Mutating a minibinder against a DUF4258 domain protein

A site made partly of loops and partly of helices poses a mixed chemical problem. Exposed backbone needs hydrogen-bond partners, nonpolar side chains need shelter from water, and nearby charges must stay solvated or find a counterpart. A 70-residue minibinder faced such a site on a DUF4258 domain-containing protein from Gammaproteobacteria. All structures and binding effects described here were predicted by computation, and none was measured.

Target sequence: MKKNNPQGTVVFTLSEYTARKIINDLAENHTDRIRWSKHIKERMLERGVTTGQVLALLKSKRSVFREGPYLEINGDWKFNIKGMAAGSIIELSVAIKNHNDNPTSILITVWVH

Starting binder sequence: QIVVYSPAEQEFLNEFFLAVYLTGLSLRGFEEFLAANANLSFDELEALMRREYPRAWRAAEREMRKRAAQ

The two are predicted to dock like this:
């Protein structure tokens, strides 16, 4: 988008549908833009969750939002999604990073239901 | 001034953002674009989007019409 002088403050709200489409696209086409936090890696090992299960949930068009999307103070959109992956119901906490020209996602944590 | 978009306007803005996003736009860039044009009515803003980003506008318009028909 072009940079121009602000003419006011706007309240734009990222919808669940748009957030899902973004993470679907990242998981399908831009996996190099998905960052795996140290914390989620530790939880995955601890809780028996595979990379394949996490990616399947990220790609799912039927994931359910449990929290958010919320706008964080740092400008990131944070949310939790839940769904079935390889026979387990898992939930991910995810942020969409907004500091770059290309969207990047960070995977924060996971748990099994 | 503070601009608060209606639910229908938010839906359109989300579809437009998604269409532009797939070409590499960040959310911060889109929020900056909206803020730079906060003095426009939504009809004027939509005309600007249609003029400057015609493919993204058509994609958003198509999706909104599809939802209205359901």

Round 1 changed V to I at position 3 of the binder and ranked worse than the starting design, which remained the running best. Both versions of this loop residue made backbone hydrogen bonds with target T9 and V11 and rested against target V10. The extra carbon found no new partner, and the contacts did not explain the decline.

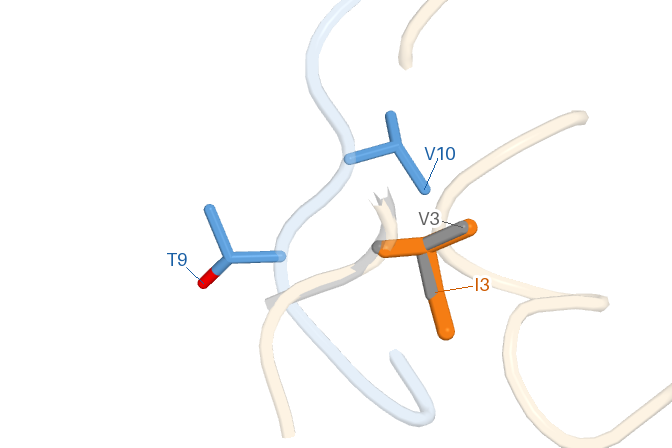
V to I at position 3, with the old side chain in gray, the new in orange, and target T9 and V10 in blue. Here and below, any dashes link polar atoms that lie close in one sampled model; the text goes by what most predictions agree on, which may be fewer bonds.

Round 2 combined I to Q at position 2 with F to S at position 30, and the modelled interaction became far weaker. Binder Q2 lay closer against target T9 and V11 than isoleucine had. In helix 2, however, F30 had covered target M1 and F12, whereas serine only grazed target F12 and N100. Losing a large nonpolar ring was a plausible cause, though neither mutation was tested alone. Both were dropped.

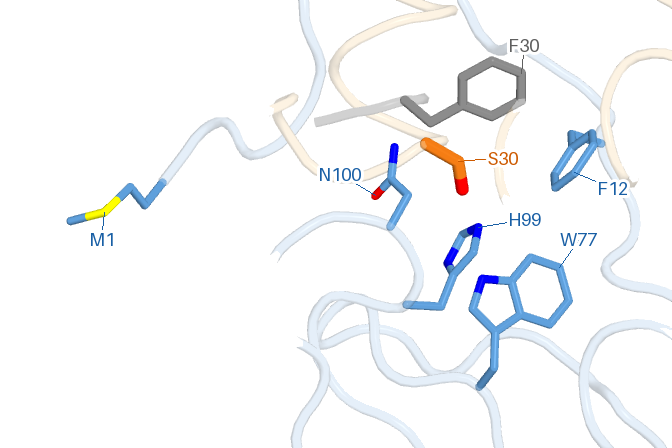
F to S at position 30, with target M1, F12, W77, H99 and N100.

Round 3, F to M at position 17, ranked about level with the running best and was not kept. This helix 1 phenylalanine had only brushed target F12, T18 and I22. Methionine settled against target L14, while binder F33 and Y53 left target M1. A flexible nonpolar chain was apparently a fair exchange for a loosely seated ring.

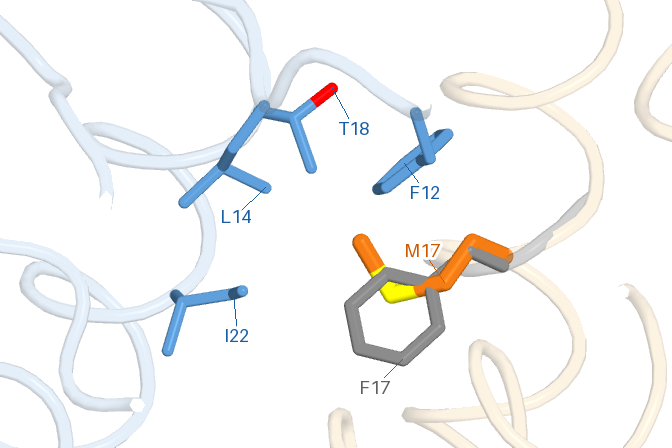
F to M at position 17, among target F12, L14, T18 and I22.

In round 4, A to T at position 35 was inferior by the score and was set aside. Alanine had shared a backbone hydrogen bond with target Q7. Threonine lost it and merely skimmed target G8 and V10, while binder A36 and A38 parted from target N4 and Q7, respectively. Threonine branches close to the backbone, which may have unsettled this end of helix 2.

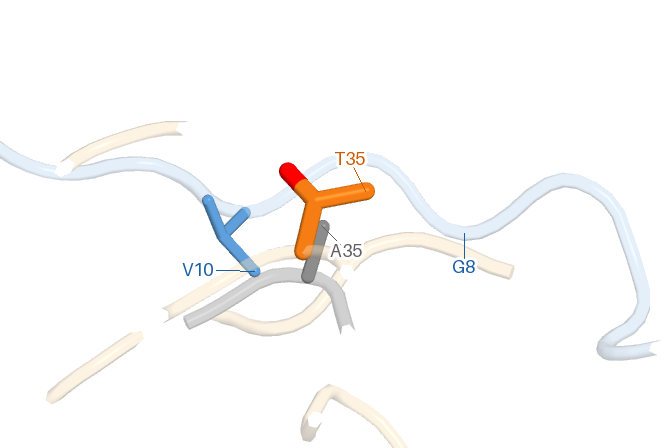
A to T at position 35, beside target G8 and V10.

Round 5 paired L to F at position 27 with F to E at position 33, ranked far worse, and was discarded. Binder L27 had lain against target L14 and W77, but the larger ring met target P103 instead. Glutamate gave up the nonpolar contact that F33 had made with target M1. The whole binder shifted, and its F30 and L34 came off target F12 and V10, respectively. Either mutation could have been responsible.

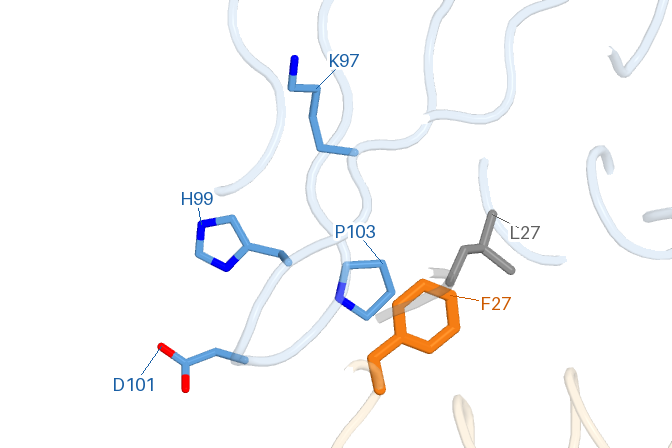
L to F at position 27, with the old binder laid onto the new pose near target K97, H99, D101 and P103.

With A to E at position 36 in round 6, the modelled interaction weakened, so alanine stayed. Both residues sat against target N4. The mutation added a charge to helix 2 without forming a salt bridge, but the contacts gave no clear cause for the loss.

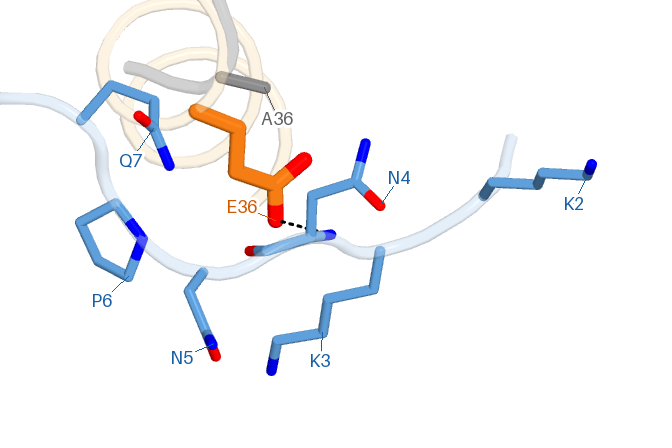
A to E at position 36, alongside target K2 through Q7.

Round 7 introduced L to P at position 27, which ranked worse and was not retained. Proline kept the contact with target W77 but lost leucine's reach to target L14. Binder F17 gained target F12, evidently too little to compensate. The compact proline ring probably filled this nonpolar space less well.

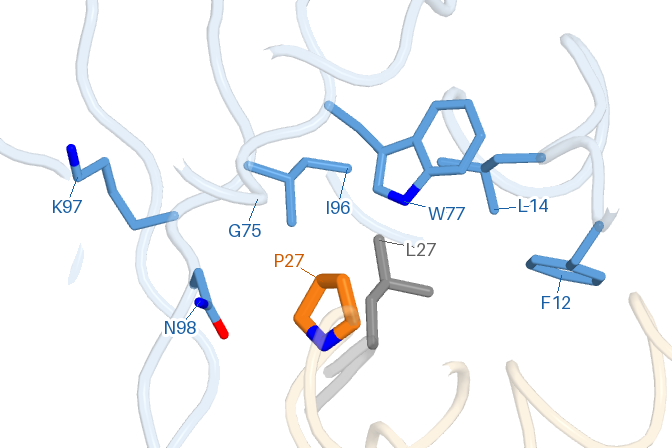
L to P at position 27, with target residues including F12, L14, W77 and N98.

F to V at position 33, in round 8, proved inferior by the score, leaving the running best unchanged. Valine did not reach target M1 as phenylalanine had, and binder Y53 also lost hold of that methionine. Although binder E31 gained a hydrogen bond to target W77, uncovering the nonpolar M1 side chain may have cost more.

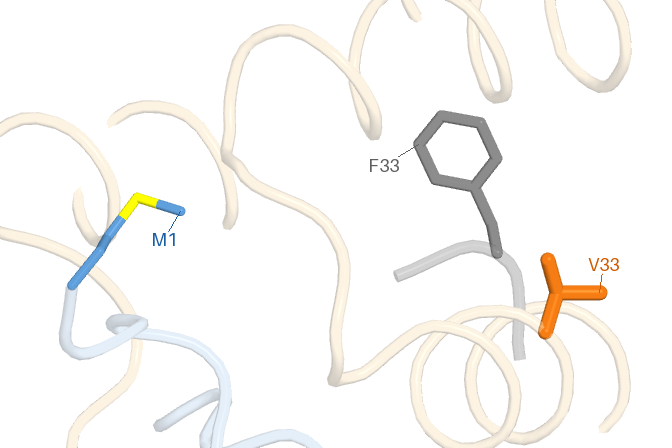
F to V at position 33, next to target M1.

Round 9 changed L to S at position 34, and the modelled interaction grew much weaker. Leucine had spanned target V10 and F12, whereas the small, polar serine held no lasting contact. The binder moved, breaking backbone hydrogen bonds from its V3 to target V11 and from its A35 to target Q7. Leucine, which was retained, seemed to help hold the target loop in register.

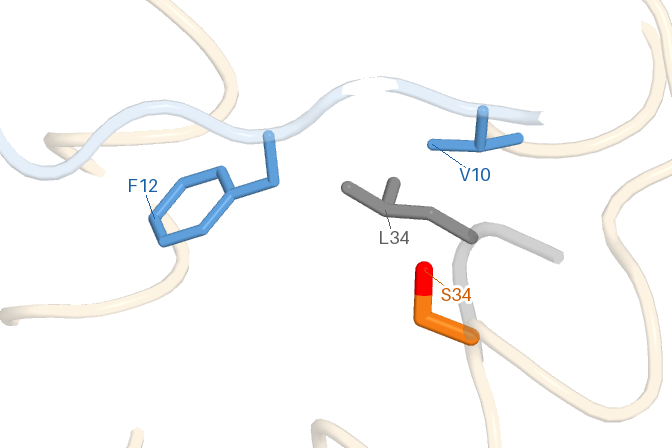
L to S at position 34, with target V10 and F12.

In round 10, E to Q at position 32 ranked worse and was dropped. The neutral amide lay against target K3, which glutamate had scarcely touched, and binder V4 and Y53 gained contacts with target V11 and M1, respectively. These gains did not explain the outcome, although removing a negative charge near a lysine may have sacrificed some longer-range attraction.

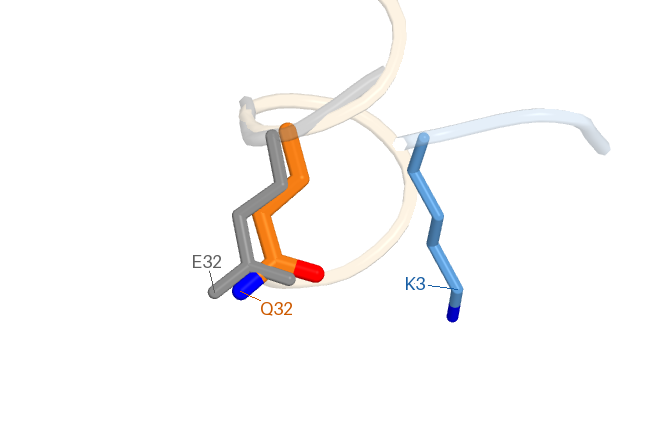
E to Q at position 32, beside target K3.

Round 11, M to R at position 64, was superior by the score and became the running best. Neither residue, in helix 4, kept contact with the target. Elsewhere, binder N14 gained target L14, F17 gained target F12, and L27 gained target P103, while binder F30, F33 and L34 lost target F12, M1 and V10, respectively. The benefit was presumably indirect, and the contacts left its cause open.

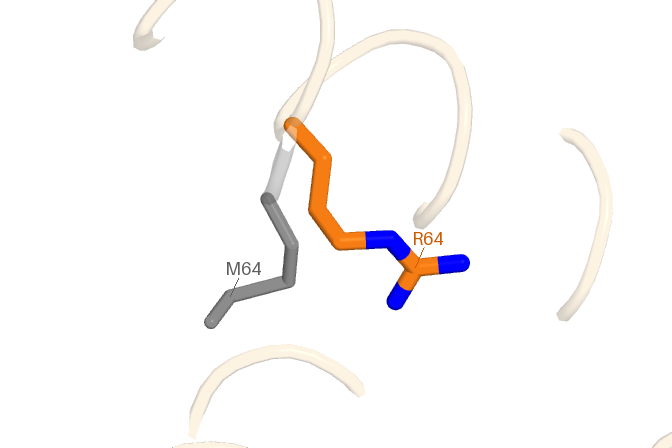
M to R at position 64, with the old binder laid onto the new pose and no target residue close enough to draw.

Round 12 repeated L to P at position 27, now with R64 present, and ranked far worse. Leucine here rested on target N98 and P103, while proline only grazed target I96, K97 and N98. Binder F30 and L34 recovered target F12 and V10 without rescuing the design. As in round 7, proline seemed to lack the reach needed, and leucine stayed.

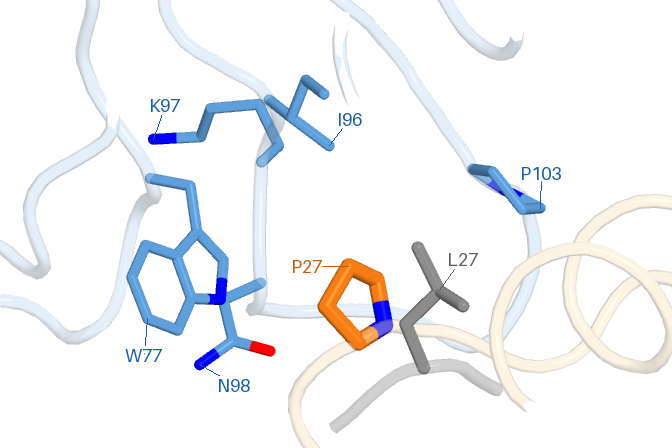
L to P at position 27, with target W77, I96, K97, N98 and P103.

A to E at position 35 strengthened the modelled interaction in round 13 and joined R64 in the running best. Alanine by then had no persistent target contact, and glutamate only brushed target V10, so the contacts explained little. Glutamate suits a helix better than the threonine of round 4 and is well solvated, which might have helped at the rim of the interface.

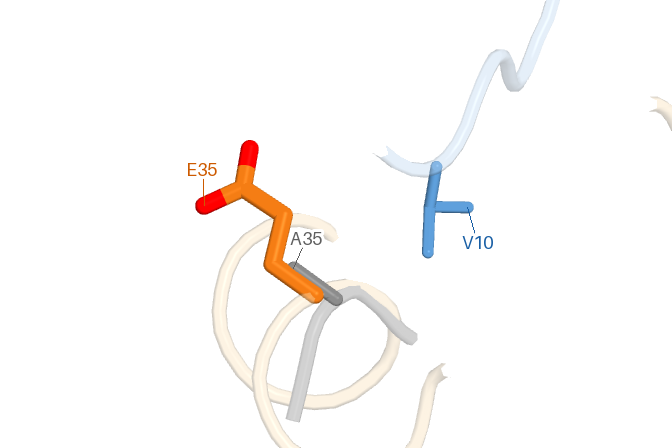
A to E at position 35, near target V10.

Round 14 changed E to D at position 31 and was far inferior by the score. Glutamate had hydrogen-bonded to target W77 and N98. Aspartate, with the same charge but one carbon fewer, reached only N98, and binder L27 came away from target N98 and P103. Side-chain length appeared to matter here, and the mutation was discarded.

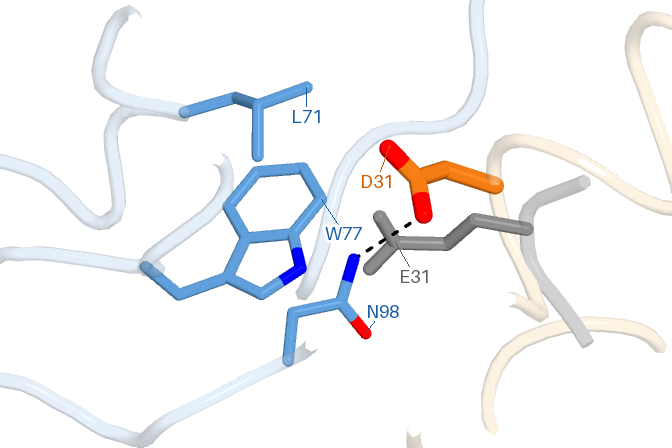
E to D at position 31, with target L71, W77 and N98.

In round 15, F to L at position 17 ranked far worse and was not kept. The ring now lay against target F12, L14 and I22, of which leucine retained only F12. Methionine had been tolerated in round 3, but it is longer, and it had replaced a less engaged ring. Leucine probably could not span this nonpolar patch.

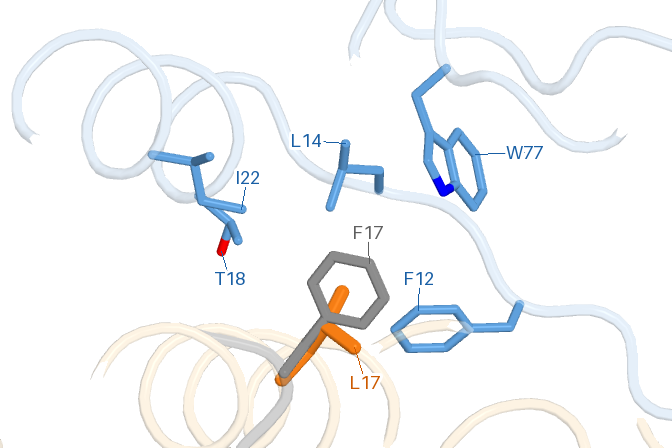
F to L at position 17, among target F12, L14, T18, I22 and W77.

Round 16 brought N to Y at position 14, and the modelled interaction weakened sharply. Asparagine, in helix 1, had hydrogen-bonded to the backbone of target T13 and S15 and to the side chains of target S15 and T18. The variant could not be placed reliably on the target, so its contacts were unknown. A bulky ring was unlikely to reproduce the network of a small amide that both donates and accepts hydrogen bonds. Asparagine stayed.

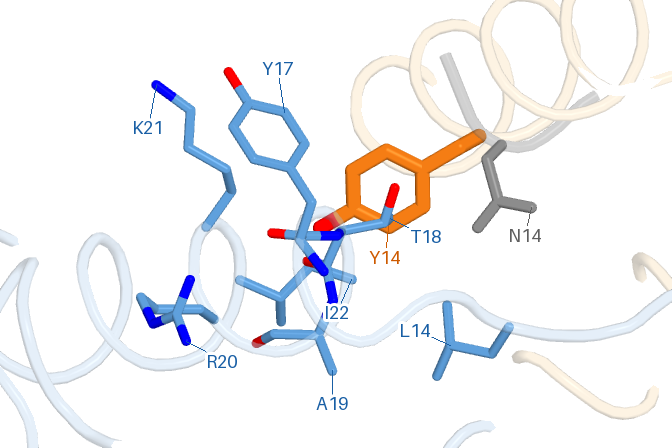
N to Y at position 14, with the variant laid onto the earlier design's pose near target L14 and Y17 through I22.

Round 17 combined L to F at position 18 with E to L at position 31, ranked better, and became the running best. Binder F18 kept leucine's contact with target K21 and added target I22. Binder L31 traded hydrogen bonds to target W77 and N98 for nonpolar contact with target F12 and W77, and binder F17 also reached W77. Fuller burial of these nonpolar residues was a likely reason, though neither mutation could be credited alone.

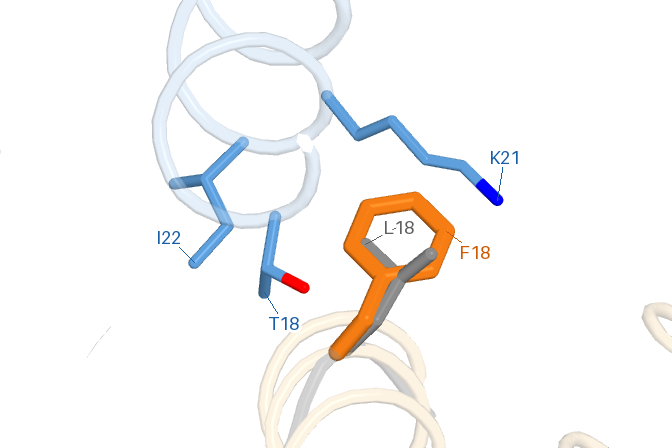
L to F at position 18, with target T18, K21 and I22.

The best design overall came from round 17 and ranked far better than the start, with a confidently predicted interface. It carried L to F at position 18, E to L at position 31, A to E at position 35 and M to R at position 64.

Final binder sequence: QIVVYSPAEQEFLNEFFFAVYLTGLSLRGFLEFLEANANLSFDELEALMRREYPRAWRAAERERRKRAAQ

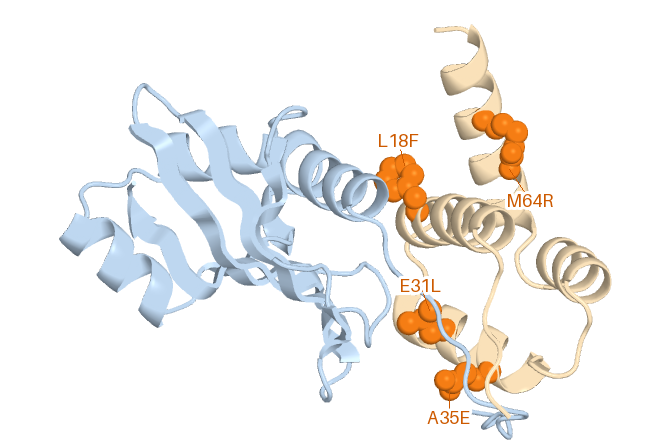
The whole final complex, with the target in pale blue, the binder in pale orange, and side chains that differ from the start as orange spheres.

The predictions favored a binder that combined precise hydrogen bonding with broad nonpolar cover. Binder Q1, V3 and Q10 bonded to the backbone of the target loop from T9 to T13, and the small amide of binder N14 continued that network to target S15 and T18. Binder G24 and S26 through R28 held the target loop from N98 to N102. Across target F12, L14, I22 and W77, the favored arrangement was an aromatic ring at binder position 17, supported by phenylalanine at 18 and leucine at 31, which were tested only as a pair. Leucine was also preferred at 27, against target N98 and P103, and at 34, against target V10. Glutamate at 35 and arginine at 64 helped for less evident reasons.

The predictions disfavored a bulky ring at binder position 14, shorter reach at 17, proline at 27, aspartate at 31 and serine at 34. They also went against isoleucine at 3, glutamine at 32, valine at 33, threonine at 35 and glutamate at 36. Staying within a chemical class was no guarantee of a similar rank: the favored side chains generally had the length and shape to reach their particular partners on the target.